The starting design is an antibody Fv that sits with both chains against its target, a Ner winged helix-turn-helix DNA-binding domain-containing protein from Neisseriaceae. All structures and binding effects here are computed, not measured in a laboratory.

Target sequence: MHPEMIKARLRMAGYTLADVARMTNVDASAVRLALRKPSLSGEKAIATVMQKPLHELFPERWTKDGQRIRPRYRHLYEEAA

Starting design: VH: QVQLQESGPGLVKPSETLSLTCTVSGFSDSSSEYHWVRQAPGKGLEWLGVIDDDGDPLYNTPFTSRLTISVDTSKNQFSLKLSSVTAADTAVYYCARESDHDDGHWGQGTLVTVSS VL: EIVLTQSPDFQSVTPKEKVTITCRASQSVGSDLHWYQQKPDQSPKLLIKHASKLLSGIPSRFSGSGSGTDFTLTINSLEAEDAATYYCQQDFSVHETFGQGTKLEIK

Backbone model:
Amino acid sequence: MHPEMIKARLRMAGYTLADVARMTNVDASAVRLALRKPSLSGEKAIATVMQKPLHELFPERWTKDGQRIRPRYRHLYEEAA
Amino acid sequence: QVQLQESGPGLVKPSETLSLTCTVSGFSDSSSEYHWVRQAPGKGLEWLGVIDDDGDPLYNTPFTSRLTISVDTSKNQFSLKLSSVTAADTAVYYCARESDHDDGHWGQGTLVTVSS
Amino acid sequence: EIVLTQSPDFQSVTPKEKVTITCRASQSVGSDLHWYQQKPDQSPKLLIKHASKLLSGIPSRFSGSGSGTDFTLTINSLEAEDAATYYCQQDFSVHETFGQGTKLEIK
Repeated sequence: MHPEMIKARLRMAGYTLADVARMTNVDASAVRLALRKPSLSGEKAIATVMQKPLHELFPERWTKDGQRIRPRYRHLYEEAA
Repeated sequence: QVQLQESGPGLVKPSETLSLTCTVSGFSDSSSEYHWVRQAPGKGLEWLGVIDDDGDPLYNTPFTSRLTISVDTSKNQFSLKLSSVTAADTAVYYCARESDHDDGHWGQGTLVTVSS
Repeated sequence: EIVLTQSPDFQSVTPKEKVTITCRASQSVGSDLHWYQQKPDQSPKLLIKHASKLLSGIPSRFSGSGSGTDFTLTINSLEAEDAATYYCQQDFSVHETFGQGTKLEIK
């Protein structure tokens, strides 16, 4: 999902990114970072509040099998595809 | 093959800090997430938290004020520190590794007793 | 917090029979529900991830099904070595939880 769409859907539900951080006890900087770069804690916080699977919100970062796709390890994923 | 081993003191006094290290050995060339899970004697499993190999931690809510999980990738180690312990923190502590290729790696566990 | 409730808490089972263990989540976890086996004095062992994906090296008599809130672990033709405590676990939310466990014993 595009980062601006994630923010818009949170705002329509009445939540800011700061609210997401507070509700999940995750660092607010990690939640904000997740919209630009991979962040385990930030991505899970957003997914928890939105009640959506990680692969629906971050399809380039998570497989349907729940495996993370990280730039550092990208060479490993070409063998799985 | 990947193996995990917990180490640390088996006895900790109340109000002190419980400190454990998990050493990961064997071949690993993948994204990894390292969990701590504990089990009080005769009880079920309790998830404590997770950290990835970038040092990005996530803690279970009751532990956010007392728990620190850290990773040292140069030593293939990750650590748990739980401050201000009580008898309720007596448990077998497990470390576990989840990766892109295999989620089945747990340590043997180590019993930590909190006793005055 | 997402509470996982397993049923039954305990079951005594005859070898070669079919065993069914259920796990019910207090809210939807999608398919992010996993099953572990723990034998006495051993660490937990992952059997099934994402509701139905059997891990390599796990006997094919084990299977999992379900999504959302209702999940089932099935053991077809129980073997003596399957006597253990079984846990479901979810990682859908930021705070992972385990079910309370189901202890299987052999008659």

Numbering runs sequentially along each chain rather than following an antibody scheme. Heavy-chain E33, D52, D53 and D54 face a target loop carrying R68, R70 and R72, while heavy-chain D56 meets target S39 to S41 and CDR-H3 reaches target Q67 and Y77. Light-chain CDR-L3 lies against the target from K44 to P53, and CDR-L2 sits by target D65.

How would light-chain G30F, at a CDR-L1 glycine with no lasting target contact, change the interaction? It is predicted to weaken it greatly, so the starting design remains the running best. The variant cannot be placed reliably on the target, which leaves no contacts to explain the loss.

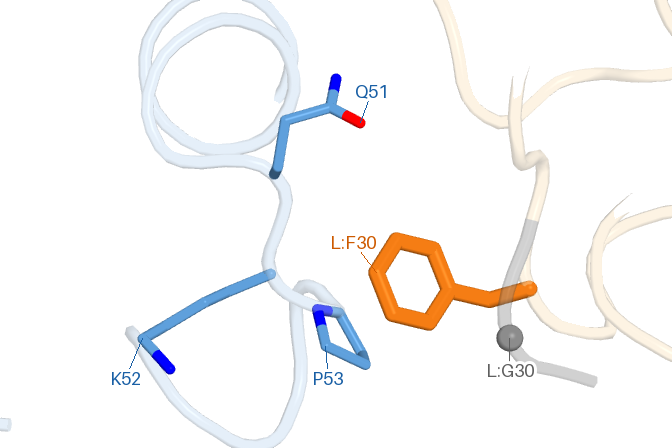
Light-chain G30F is shown near target Q51, K52 and P53, with the old residue gray, the new one orange and the target blue. These views use one predicted model apiece and draw its polar contacts as dashes; the description keeps to bonds found in a majority of the models.

Heavy-chain S32 in CDR-H1 only grazes target R70. Is S32A worth making? Probably not; binding is predicted to fall sharply. No dependable binding arrangement emerges. The serine hydroxyl may help shape its own loop, but its slight target contact does not explain the result.

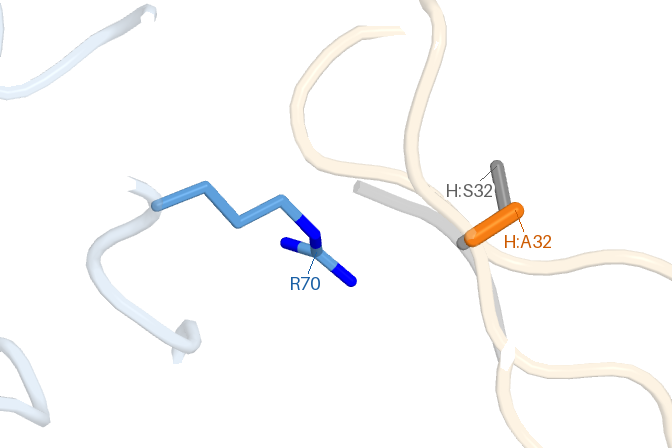
Heavy-chain S32A is shown beside target R70.

Heavy-chain S31 hydrogen-bonds to target R70 and rests against Y73, while light-chain D32 has no stable partner on the target. Verdict on heavy-chain S31D + light-chain D32Y? Detrimental to predicted binding, and the pair is dropped.

The tyrosine lies against target P53, L54 and G66 and hydrogen-bonds to H55. The new aspartate touches target R70 without the hydrogen bond. Heavy-chain E33 gains a salt bridge to R70, but heavy-chain D53 loses its links to target R70, R72 and Y73. Another acid may upset this already acidic cluster, though the mutations are not tested separately.

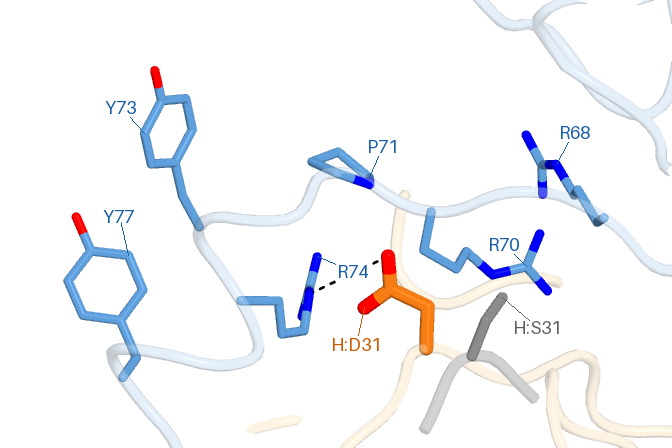
Heavy-chain S31D is shown among target residues including R68, R70, Y73 and Y77.

What verdict would you give heavy-chain D102Y, at a CDR-H3 aspartate that makes no consistent target contact? Strongly unfavourable; computed binding goes far down. The model settles on no trustworthy placement, so the cause is unclear.

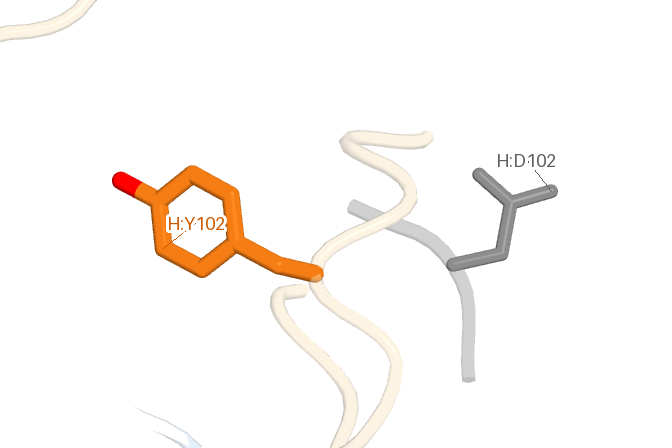
Heavy-chain D102Y is laid onto the earlier design's pose, with no target residue near enough to draw.

Heavy-chain D100 hydrogen-bonds to target Q67 through its backbone, and both touches and hydrogen-bonds to target Y77. Light-chain D32 remains unengaged. How would heavy-chain D100P + light-chain D32Y change the interaction? It would strengthen it, by prediction, and this design becomes the running best.

Proline keeps the backbone bond to Q67 and the contact with Y77. The tyrosine fits against target P53, L54 and G66, hydrogen-bonding to the L54 and H55 backbone and the H55 side chain. Light-chain H50 also reaches target K64, while heavy-chain D53 and D56 lose hydrogen bonds to target Y73 and S39, respectively. The ring plausibly covers surface that aspartate cannot reach, but this pair alone cannot divide the credit.

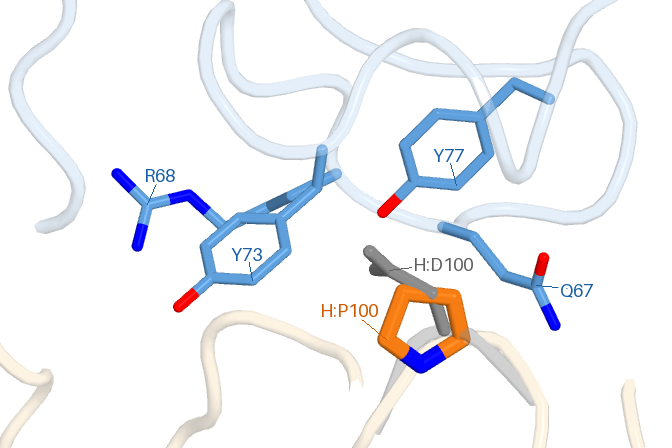
Heavy-chain D100P is shown with target Q67, R68, Y73 and Y77.

In this running best, heavy-chain D102 still has no regular target contact. Is D102Y worth it here? Not for binding; little change is expected, and it is not kept. The tyrosine finds no partner either. Its earlier penalty apparently depends on the surrounding sequence.

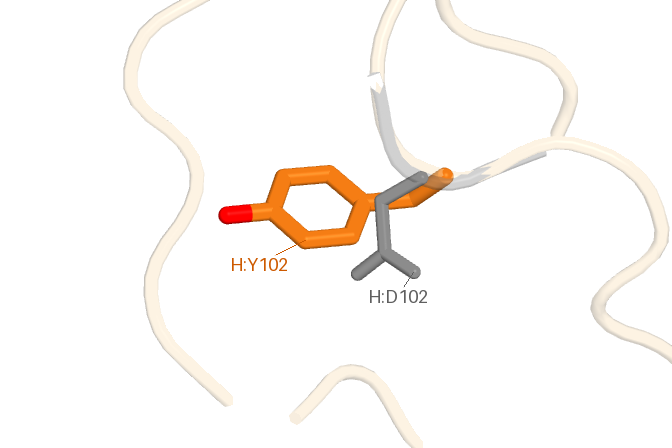
Heavy-chain D102Y is shown with no target residue within drawing range.

Verdict on heavy-chain E33D, where the glutamate now forms salt bridges with target R68 and R70? Highly detrimental in the prediction. Aspartate keeps those bridges, and the only contact lost is between light-chain H50 and target K64. The shorter side chain may pair with poorer geometry, but the contacts do not account for so large a drop.

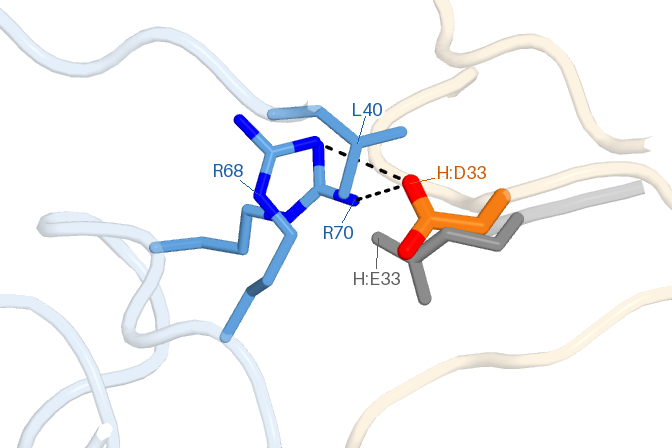
Heavy-chain E33D is shown with target L40, R68 and R70.

What verdict would you give light-chain Y32T, at the tyrosine that touches target P53, L54 and G66 and hydrogen-bonds to L54 and H55? Unfavourable; predicted binding goes down. Threonine holds none of these contacts, and light-chain H50 no longer rests on target K64. This single mutation shows that the tyrosine contributes in its own right, probably because its ring spans a gap that a small side chain cannot.

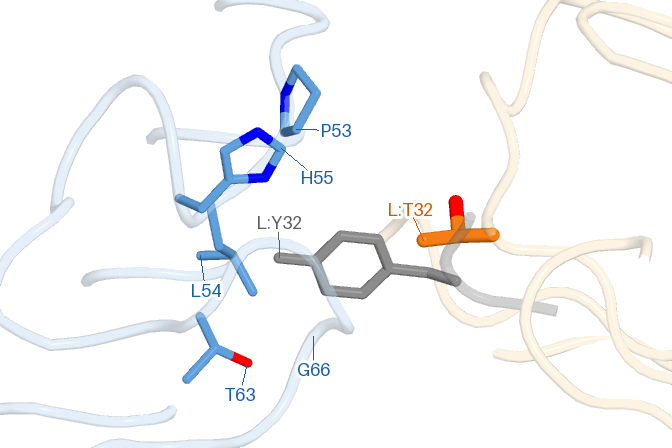
Light-chain Y32T is shown with target P53, L54, H55, T63 and G66.

Heavy-chain D56 in CDR-H2 sits against target S41, hydrogen-bonding to its side chain and to the backbone of L40 and S41. How would D56S change the interaction? It is expected to weaken it severely. No reliable complex is available to inspect. Target L40 and S41 begin a helix, where exposed backbone NH groups suit a carboxylate, so serine probably lacks the charge and reach to substitute.

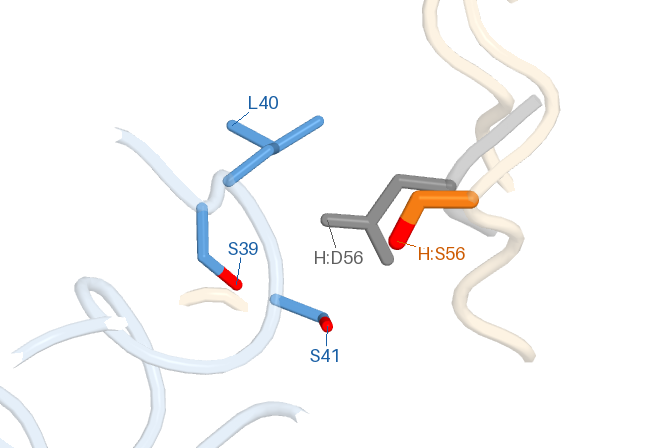
Heavy-chain D56S is laid onto the earlier design's pose beside target S39, L40 and S41.

Consider heavy-chain P100S, at the proline that leans on target Y77 and bonds to Q67 through its backbone. Worth it? Not for binding, which is predicted to stay about level, so proline stays.

Serine preserves these contacts. Heavy-chain D53 engages target Y73, and light-chain H50 shifts its packing from target K64 to G66. The proline ring seems dispensable, as might be expected where the hydrogen bond comes from the backbone.

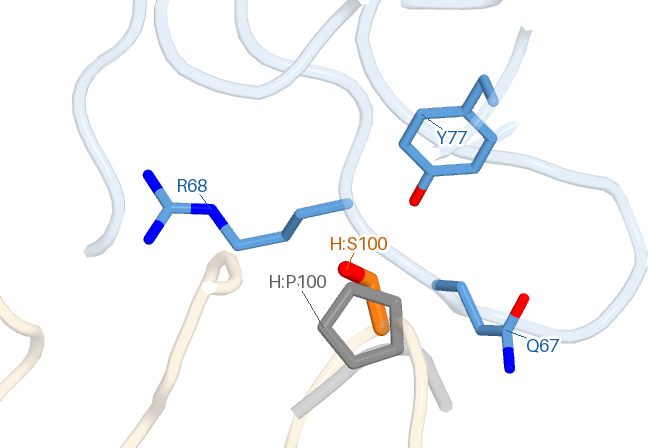
Heavy-chain P100S is shown with target Q67, R68 and Y77.

Verdict on light-chain G30F in the present running best, where the glycine still makes no lasting target contact? Beneficial to modelled binding, and it is carried forward.

Phenylalanine lies across target Q51, K52 and P53, and light-chain F92 gains contact with target A47 and T48. Light-chain Y32 gives up its hydrogen bonds to target H55, and light-chain H50 its packing against target K64. Covering the proline and neighbouring side-chain carbons likely outweighs those losses. Since the same mutation fares badly in the starting design, light-chain Y32, heavy-chain P100 or both may set up a fit that accommodates the ring.

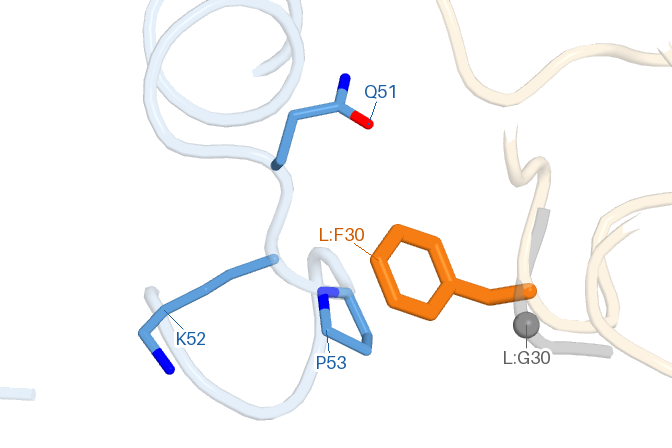
Light-chain G30F is shown with target Q51, K52 and P53.

Heavy-chain D53 now forms salt bridges with target R70 and R72 and a hydrogen bond with Y73. What verdict would you give D53W? Unfavourable; binding is computed to go down. Tryptophan makes no stable target contact. Heavy-chain S30 and D52 pick up interactions with target R70, but these apparently cannot replace a negative charge placed by both arginines.

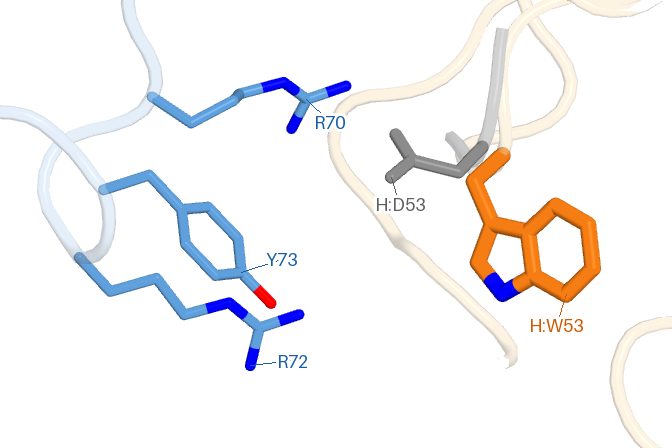
Heavy-chain D53W is shown with target R70, R72 and Y73.

How would light-chain S93G, at a CDR-L3 serine that just brushes target K44 and T48, change the interaction? It likely wouldn't, according to the prediction, and serine is retained. Glycine brushes the same residues, although light-chain V94 loses its backbone hydrogen bond to target T48. The serine side chain seems to add little.

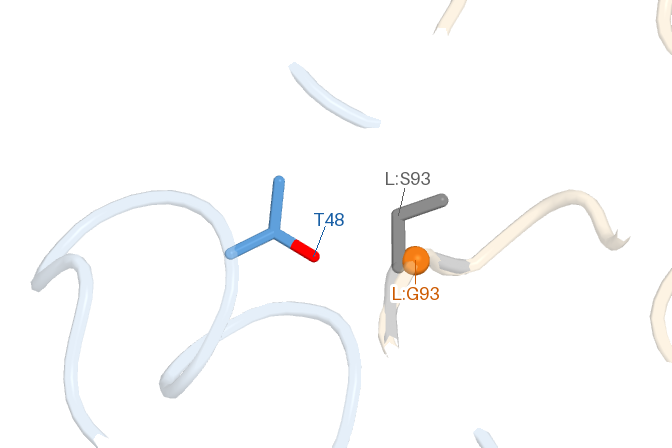
Light-chain S93G is shown beside target T48.

With light-chain F30 in place, heavy-chain D102 still has no steady partner on the target. Is D102Y worth making now? Not for binding; no real change is predicted, and aspartate stays. The tyrosine only skims target D65 and Q67, while heavy-chain D53 loses its salt bridge to target R70. The position probably lies too far out for a ring to bury much surface.

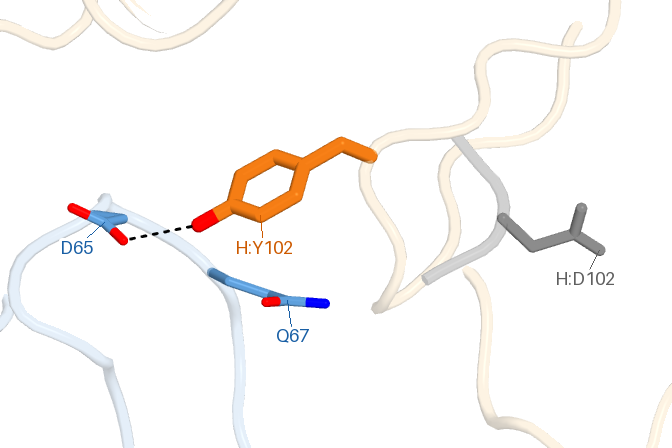
Heavy-chain D102Y is shown near target D65 and Q67, with the old binder laid onto the new pose.

Verdict on heavy-chain H101R, at a CDR-H3 histidine in only glancing contact with target Y77? Beneficial; predicted binding rises, and the mutation joins the running best.

Arginine lies against Y77 and hydrogen-bonds to the backbone of target L76. Heavy-chain D29 and S31 also close in on Y77, with D29 forming a hydrogen bond. The long side chain probably helps by running along the aromatic ring while its tip reaches a backbone carbonyl.

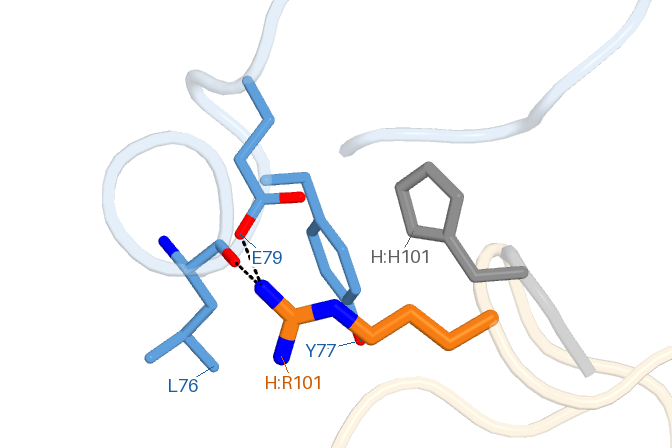
Heavy-chain H101R is shown with target L76, Y77 and E79.

Heavy-chain S31 hydrogen-bonds to target R70 and touches Y73 and Y77. Heavy-chain P100 contacts target I69 and Y77 and keeps its backbone bond to Q67. What verdict would you give S31D + P100D? Very unfavourable; modelled binding drops steeply.

Heavy-chain D31 touches target R70 and Y73 and bonds to R70 through its backbone, but leaves Y77. Heavy-chain D100 touches and hydrogen-bonds to Y77 but loses Q67 and I69. Heavy-chain D29 also lets go of Y77, and heavy-chain D52 of target L40. Extra negative charge may disturb these acid-rich loops, though neither mutation can be blamed alone.

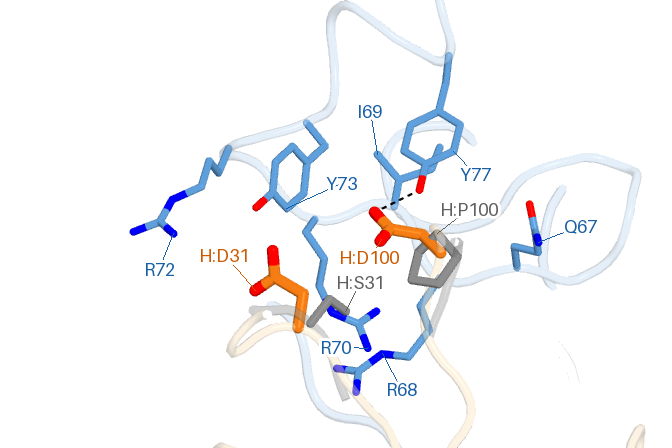
Heavy-chain S31D + P100D is shown with target residues including Q67, I69, R70, Y73 and Y77.

How would heavy-chain D54Q, at an aspartate salt-bridged to target R70 and R72, change the interaction? It is predicted to weaken it. Glutamine has no lasting target contact. Heavy-chain S31 trades its hydrogen bond to target R70 for simple contact and leaves Y77, and heavy-chain D29 loses its hydrogen bond to Y77. The arginines appear to need a charged partner, which a neutral amide cannot supply.

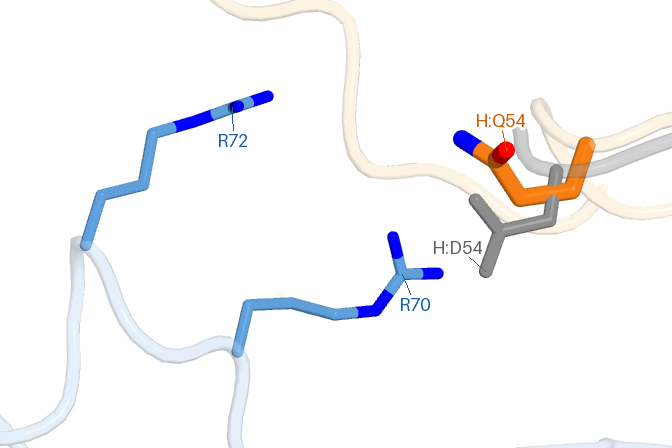
Heavy-chain D54Q is shown with target R70 and R72.

The best design overall carries heavy-chain D100P + H101R and light-chain G30F + D32Y. It is predicted to bind far better than the starting design, and its interface is modelled with confidence.

Final design: VH: QVQLQESGPGLVKPSETLSLTCTVSGFSDSSSEYHWVRQAPGKGLEWLGVIDDDGDPLYNTPFTSRLTISVDTSKNQFSLKLSSVTAADTAVYYCARESPRDDGHWGQGTLVTVSS VL: EIVLTQSPDFQSVTPKEKVTITCRASQSVFSYLHWYQQKPDQSPKLLIKHASKLLSGIPSRFSGSGSGTDFTLTINSLEAEDAATYYCQQDFSVHETFGQGTKLEIK

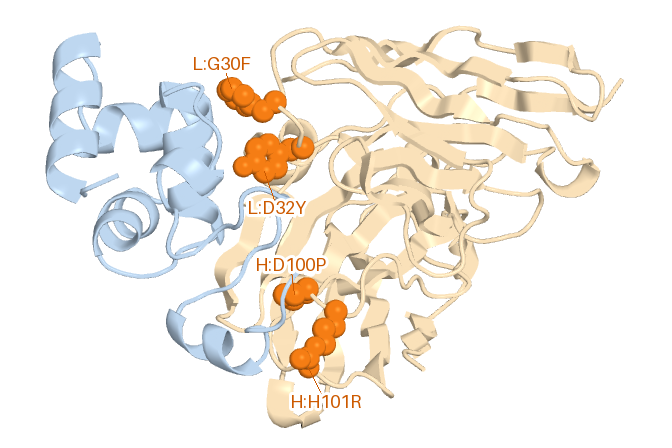
The whole final complex is shown with the target pale blue, the binder pale orange and the side chains that differ from the start as orange spheres.

The predictions favour a binder that meets target R68, R70 and R72 with precisely placed acids: glutamate at heavy-chain 33 and aspartates at 53 and 54, alongside the untested D52. They also favour aspartate at heavy-chain 56, where the target helix begins at L40 and S41. Light-chain CDR-L3 adds nonpolar contact through F92 and V94 and a salt bridge from E96 to target K44, though these positions are not varied.

Around that core, the predictions favour side chains long enough to cover more surface. These are tyrosine at light-chain 32 against target P53, L54 and G66, arginine at heavy-chain 101 against target L76 and Y77, and phenylalanine at light-chain 30 over target Q51 to P53. The phenylalanine's benefit appears only with light-chain Y32 and heavy-chain P100 already present. Proline and serine serve about equally at heavy-chain 100, as do serine and glycine at light-chain 93.

The predictions argue against shortening or neutralising the core acids, against alanine at heavy-chain 32, and against tyrosine at heavy-chain 102, which is neutral at best. More negative charge is not automatically helpful either: both designs with aspartate at heavy-chain 31 lose predicted binding, although each also carries another mutation.